The target is a TetR family transcriptional regulator from Alphaproteobacteria.

Target sequence: MRQKKSENQPEASSARRRLLDAATRLFYEGGIHAVGIDRIIAEAGVAKATFYNHFPSKDDLVVAYLEEIDRLGRAAVAALPKQPPRKAISAIMGRISEAVTAGGWRGCPFLNAAAEYPDPASPVRQAIDARRAWYHDSLENLLAEDGDPAPSVTASLLVALSDGLLESAYLDGAESVPALVREAVARLLDRR

Starting minibinder sequence: MSREEAEELERKAEEIIKNPRVSYFIRFTLKFVRGIIEENPKARELAKELVRRGEEELERLRRR

Here is the predicted structure of the unmutated complex.
Amino acid sequence: MRQKKSENQPEASSARRRLLDAATRLFYEGGIHAVGIDRIIAEAGVAKATFYNHFPSKDDLVVAYLEEIDRLGRAAVAALPKQPPRKAISAIMGRISEAVTAGGWRGCPFLNAAAEYPDPASPVRQAIDARRAWYHDSLENLLAEDGDPAPSVTASLLVALSDGLLESAYLDGAESVPALVREAVARLLDRR
Amino acid sequence: MSREEAEELERKAEEIIKNPRVSYFIRFTLKFVRGIIEENPKARELAKELVRRGEEELERLRRR
Repeated sequence: MRQKKSENQPEASSARRRLLDAATRLFYEGGIHAVGIDRIIAEAGVAKATFYNHFPSKDDLVVAYLEEIDRLGRAAVAALPKQPPRKAISAIMGRISEAVTAGGWRGCPFLNAAAEYPDPASPVRQAIDARRAWYHDSLENLLAEDGDPAPSVTASLLVALSDGLLESAYLDGAESVPALVREAVARLLDRR
Repeated sequence: MSREEAEELERKAEEIIKNPRVSYFIRFTLKFVRGIIEENPKARELAKELVRRGEEELERLRRR
């Protein structure tokens, strides 16, 4: 257990952390364009000048928001135990079931953001693209390990299934999603 | 980490997971790794981070 003693600021209580935490709640719950900087600084308890010292624009904060969610997802997958590749694929896809049943599911934050940022060259879209590439490549690597004859294609199908199941859980309810995740993975991998 | 420390971390994680005032992403990620805290040092470190952040969120809300 580390005691705070030095002038080093705890990362979780810094002004930057407070701004990011406020953005994470407000952007996810209310949408990005609907939430202005004034609401974020009020929620974080910081001055507007402090906001701009950390984030030169609102879009810089949006990128940080998506990158933080991406970091958490990658860390969670990295924490999975070593296991055979089919089981690892099932565990990664099982994150969908946990996400949609955790309470407060409001859709995939990356798909939600993409709908608000149509320019593929924007830094926001680049952050979304990086997360989606990581997800695809993670599945592709495991599929190759499992002997899939076309790992890139199968990974793309799993990504499409993930997107669809996440959206369906939001629009239609989550009760059947865990069973659908398991069934979709089984059917897709059994055809190999 | 001792068995007792892991059990306390899991207890705190459950309190954070149940509290809707804590950020969705903290609760979701913690719920996902909670079951493997005993088995995996990476899961334990992530859980410690998320419990700390969840407790800080709740403390800020108490001040309002």

All structures and outcomes here come from computed predictions of the interface, not from measurement.

The first round makes two replacements in the binder's second helix, K31R and F32L. Lys31 forms a salt bridge with target Glu98, and Phe32 rests against target Ala76, Leu80 and Arg95. Predicted affinity is essentially unchanged, and the starting design stays. Arg31 keeps the bridge and reaches target Ala102, while Leu32 trades target Leu80 for Glu98. Preserving the positive charge and the hydrophobic character probably suffices here.

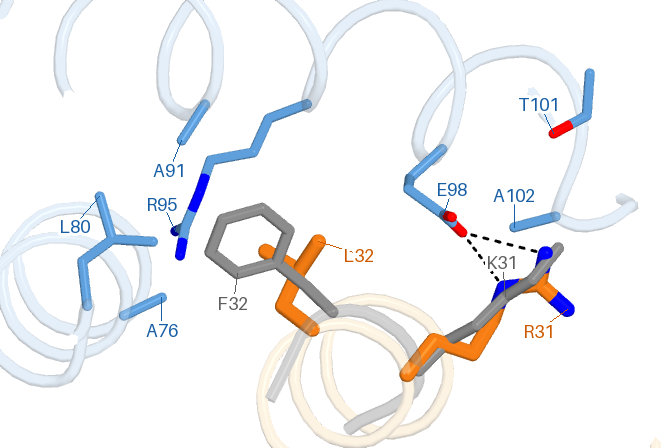
K31R and F32L near target Ala76, Arg95 and Glu98, with old side chains gray, new ones orange and target residues blue. These views use one predicted model apiece and draw its polar contacts as dashes; only those that persist from model to model count as bonds in the text.

Round two pairs R27L with R53N. Arg27, in the second helix, hydrogen-bonds to the target backbone at Ala102 and Gly103. Arg53, in the third, bridges target Asp21 and Glu68, close to the target's own Arg17 and Arg71. The variant is predicted to bind far more weakly and is dropped. It cannot be placed reliably on the target. Leucine's side chain donates no hydrogen bonds and asparagine has no charge, so either change could remove an anchor.

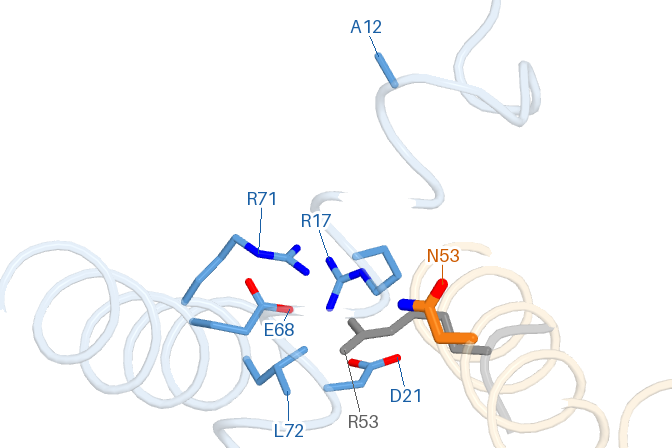
R53N among target Arg17, Asp21, Glu68 and Arg71.

Next come F28V and L61A. Phe28, in the second helix, lies against target Arg95, Glu98 and Ala99, whereas Leu61, late in the third, has no stable partner on the target. The pair outperforms the starting design in silico and becomes the best design so far. Val28 touches target Ala99 and Ala102. A compact hydrophobic group may fit these alanines better than a ring does, although L61A could also contribute.

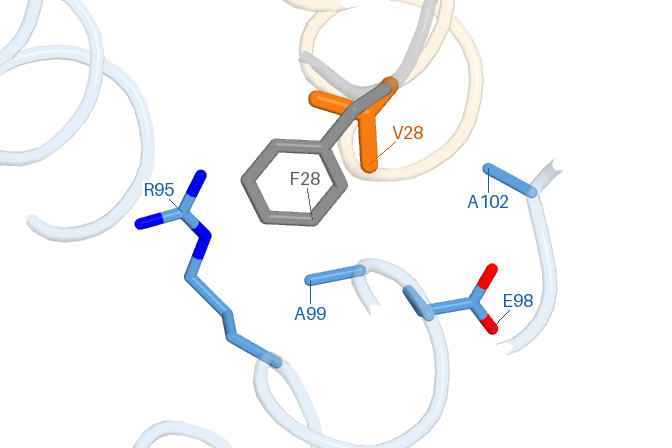
F28V beside target Arg95, Glu98, Ala99 and Ala102.

Round four tries V28T and E49K. Val28 sits on those two alanines, and Glu49, in the third helix, pairs with target Arg71 near target Glu68. Predicted affinity is lower, so neither replacement is kept. Thr28 only grazes target Glu98 and Ala102, and Lys49 finds no lasting contact. A hydroxyl facing a nonpolar patch and a lost salt bridge are both plausible costs.

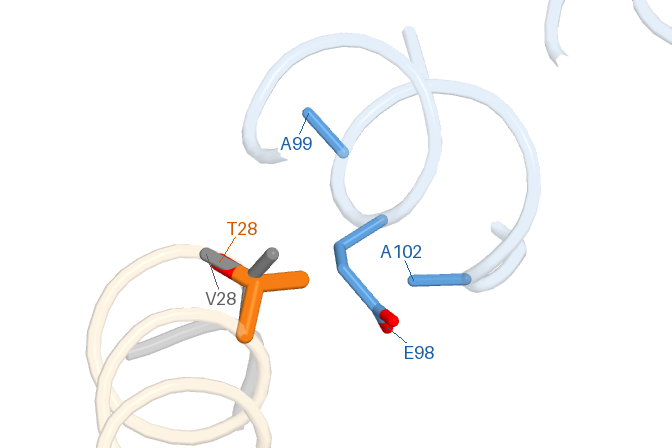
V28T beside target Glu98, Ala99 and Ala102.

Round five combines F25M, R27F and R53L. Phe25, early in the second helix, nestles among target Thr24, Tyr28, Ile69 and Pro109, while binder Arg27 and Arg53 supply their backbone hydrogen bonds and salt bridges. The combination is predicted to weaken binding greatly and is discarded. No dependable bound arrangement emerges. Losing the same arginines as in round two may be enough to explain this, leaving the cost of removing the ring unknown.

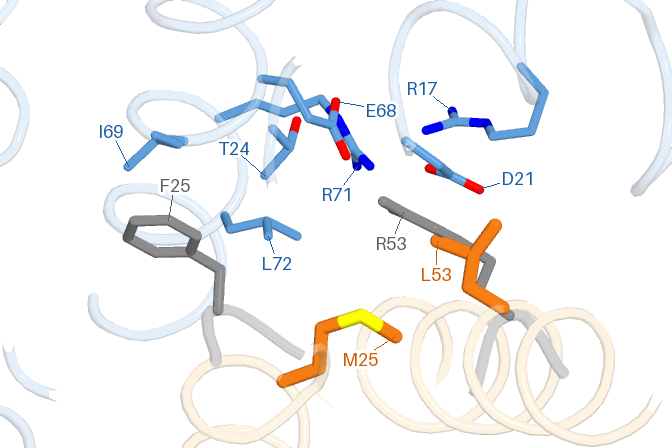
F25M and R53L, laid onto the earlier design's pose, near target Asp21, Thr24, Glu68 and Ile69.

In round six, R52M, R60K and R64K alter the third helix and the tail. Arg52 has no regular target contact, Arg60 touches target Arg18 and pairs with Asp21, and Arg64 pairs with target Glu43. The variant performs about equally in silico and is not adopted. Met52 brushes target Pro10, Lys60 shifts to a hydrogen bond with the backbone of target Glu43, and Lys64 keeps its salt bridge. This end of the binder appears to accept either basic residue.

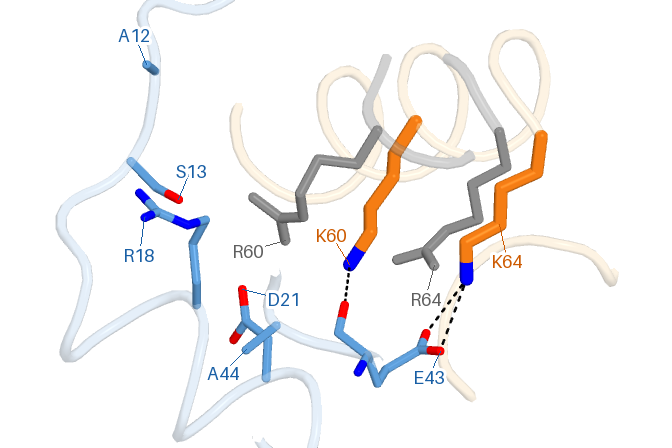
R60K and R64K near target Arg18, Asp21 and Glu43.

Round seven makes a single replacement, N40E, in the loop between the second and third helices. Asn40 hydrogen-bonds to the backbone of target Ala79. The variant is predicted to bind more tightly, and Glu40 is carried forward. It lies against target Pro81, and binder Lys42 gains contact with target Ala78. Since no salt bridge to the target appears, the benefit may come from better seating of the loop.

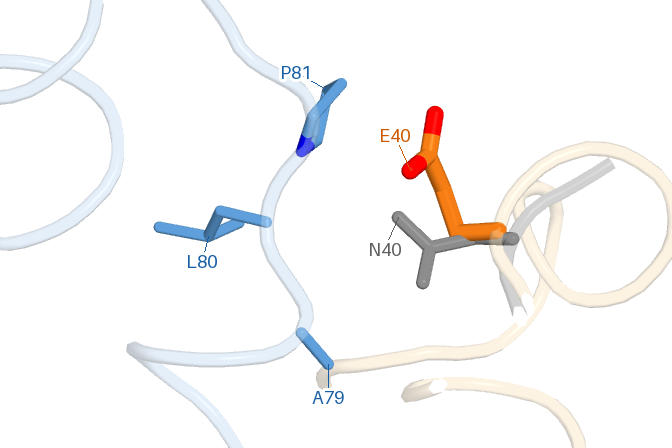
N40E beside target Ala79, Leu80 and Pro81.

Round eight enlarges two nearby side chains with I36F and A43I. Ile36 lightly touches target Ala79, Leu80 and Pro81, and Ala43 just reaches Ala79. Predicted affinity falls sharply, and the best design so far stands. Phe36 presses on target Leu80 and Pro81, and Ile43 on Ala79, but binder Glu40 and Lys42 lose their packing along this same stretch. The added bulk seems to displace useful neighbors.

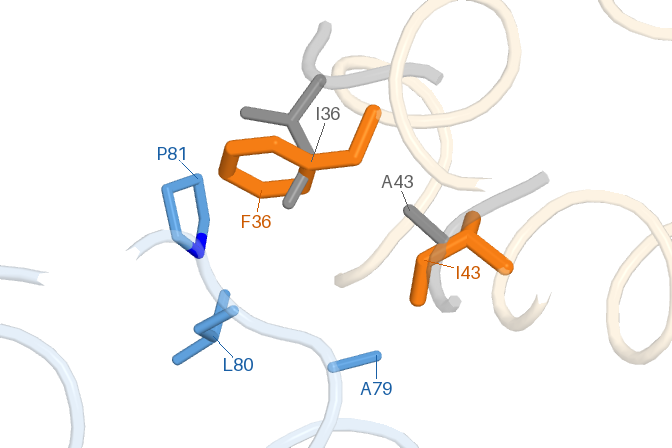
I36F and A43I facing target Ala79, Leu80 and Pro81.

Round nine introduces L50R, E56V and R64N. In the third helix, Leu50 skims target Leu72 and Glu56 pairs with target Arg17, while Arg64 in the tail pairs with target Glu43. The trio underperforms badly in silico and is set aside. Both salt bridges vanish, and binder Arg53 loses its bridge to target Glu68. Arg50 meets target Leu72 but brings positive charge close to Arg17 and Arg71. Repulsion and lost ion pairs probably act together.

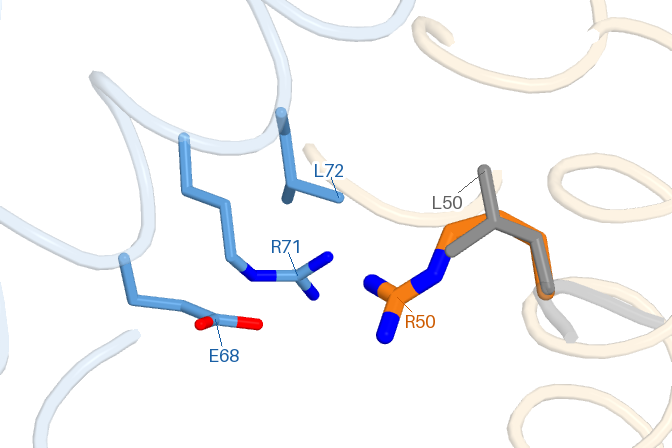
L50R near target Glu68, Arg71 and Leu72.

Round ten tests R34A alone. Arg34, in the second helix, makes only glancing contact with target Glu98. Predicted binding holds level, and the arginine stays. Ala34 has no persistent target contact, which suggests that the long side chain adds little to the interface.

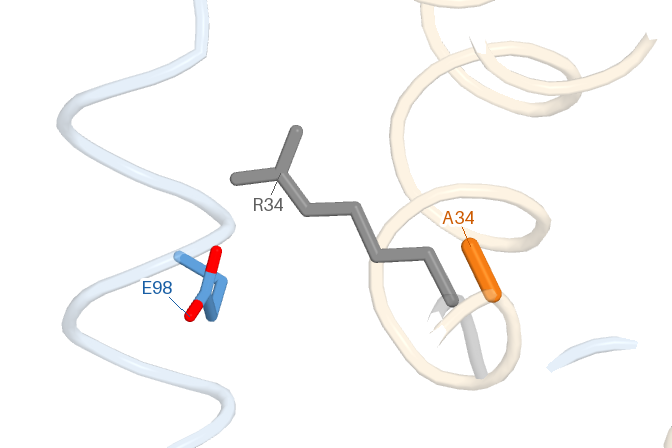
R34A near target Glu98.

Round eleven brings together F32L, R34H and R53M. Phe32 rests on target Ala76 and Arg95, Arg34 grazes target Glu98, and Arg53 bridges target Asp21 and Glu68. Binding is predicted to be much weaker, so nothing is retained. Leu32 contacts target Arg95 and Glu98, His34 has no steady partner, and Met53 scarcely reaches target Arg17 and Glu68. Earlier rounds tolerate changes at binder positions 32 and 34, making the loss of Arg53 the likeliest cause.

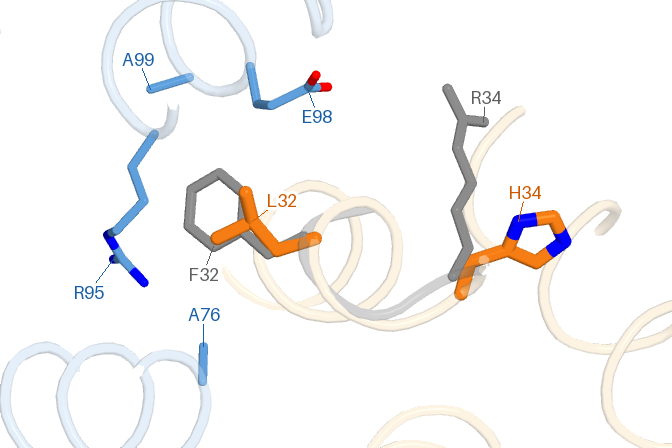
F32L and R34H near target Ala76, Arg95 and Glu98.

Round twelve consists of V28L, K42S and R53D. Val28 contacts target Ala99 and Ala102, Lys42 lies along target Ala78 and Ala79, and Arg53 holds its acidic partners. Predicted affinity is far lower, and the variant is dropped. Asp53 pairs with target Arg17 instead, Ser42 hardly reaches its alanines, and Leu28 touches target Glu98 and Ala99. Binder Arg27 also loses its hydrogen bonds to the target backbone. The new salt bridge apparently cannot repay these combined losses.

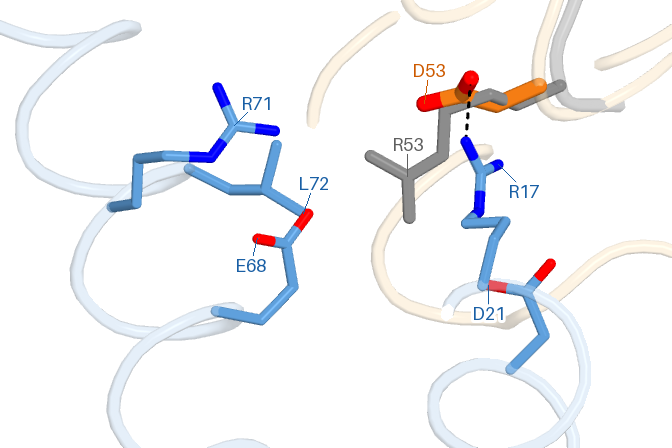
R53D among target Arg17, Asp21, Glu68 and Arg71.

Round thirteen applies F32V, E49L and R53E. Phe32 leans on target Ala76 and Arg95, Glu49 pairs with target Arg71, and Arg53 with target Asp21 and Glu68. The replacements are predicted to weaken binding severely and are not kept. The modelled complex is too uncertain to assign contacts. Plausibly, a carboxylate at binder position 53 repels the target's acids, though the other changes may add to the damage.

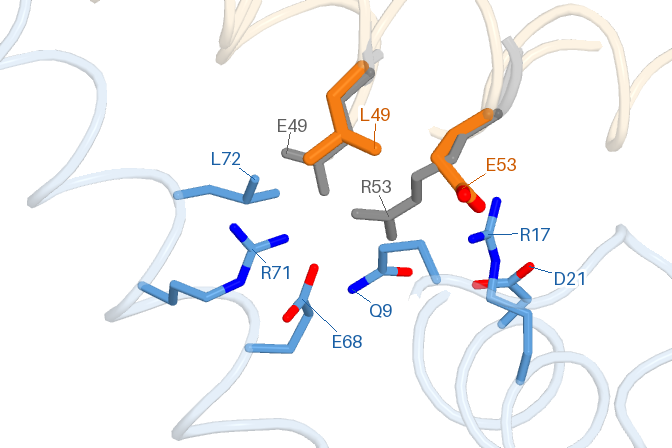
R53E and E49L, laid onto the earlier design's pose, near target Asp21, Glu68 and Arg71.

Round fourteen makes E10I, I36G and E38K. Neither Glu10, in the first helix, nor Glu38, in the loop, consistently meets the target, and Ile36 only skirts target Ala79 through Pro81. Predicted affinity is higher, and this becomes the best design so far. None of the new residues makes a stable target contact, and binder Tyr24 loses its packing against target Ala99. The contacts do not explain the gain.

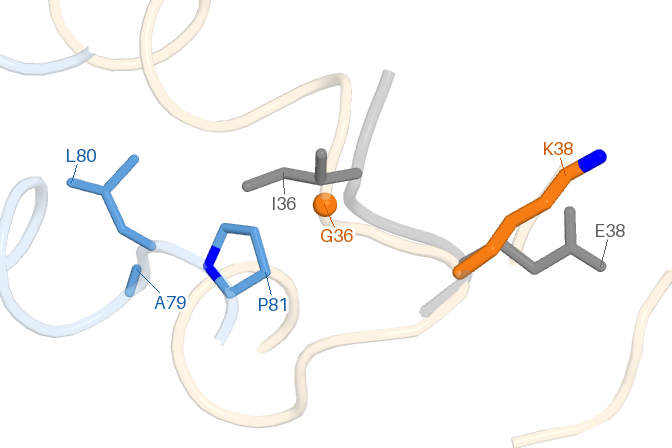
I36G and E38K near target Ala79, Leu80 and Pro81.

Round fifteen couples R27Q with E40M. Arg27 hydrogen-bonds to the backbone of target Ala102 and Gly103, and Glu40 rests on target Pro81. The variant underperforms in silico and is discarded. Met40 still touches that proline, but Gln27 loses hold of the target. Glutamine can donate hydrogen bonds, so its shorter reach or missing charge is the probable weakness.

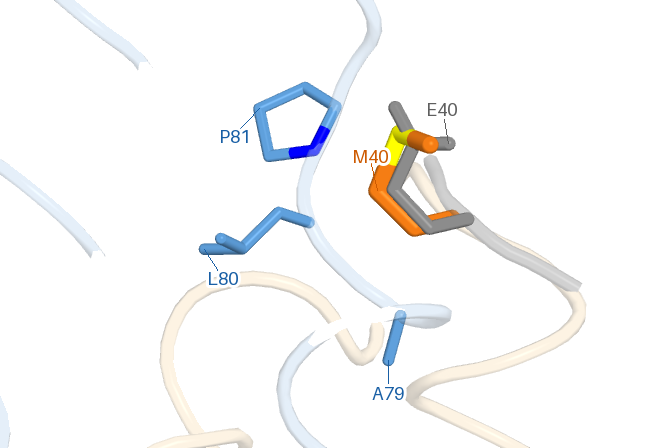
E40M beside target Ala79, Leu80 and Pro81.

The best design overall carries E10I, F28V, I36G, E38K, N40E and L61A. Its interface is modelled with confidence, and it is predicted to bind far more tightly than the starting design.

Final sequence: MSREEAEELIRKAEEIIKNPRVSYFIRVTLKFVRGGIKEEPKARELAKELVRRGEEELERARRR

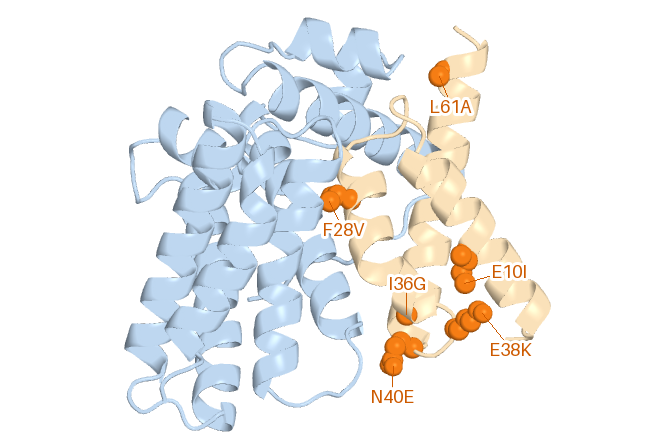
The final complex, with the target pale blue, the binder pale orange and side chains that differ from the start as orange spheres.

Against this target, the predictions favor a largely hydrophobic face on the binder's second helix. Tyr24 lies against target Tyr28, Gly104 and Trp105, and Phe25 against target Thr24, Tyr28, Ile69 and Pro109, although neither ring is tested alone. Arg27 reaches the target backbone at Ala102 and Gly103, and a small nonpolar valine suits position 28. Position 31 accepts either lysine or arginine opposite target Glu98, and position 32 takes phenylalanine or leucine. In the loop, glutamate is preferred to asparagine at position 40, beside target Pro81.

Along the third helix, binder Lys42 and Leu46 cover target alanines, and beyond them the predictions favor complementary charges. Arg53, facing target Asp21 and Glu68, stands out: every variant lacking it fares far worse in silico, though each also carries other replacements. Acidic Glu49 suits target Arg71, and either lysine or arginine serves at positions 60 and 64. The predictions argue against added bulk at positions 36 and 43 together, a polar group at 28, positive charge at 49 or 50, and any exchange that gives up Arg27 or Arg53.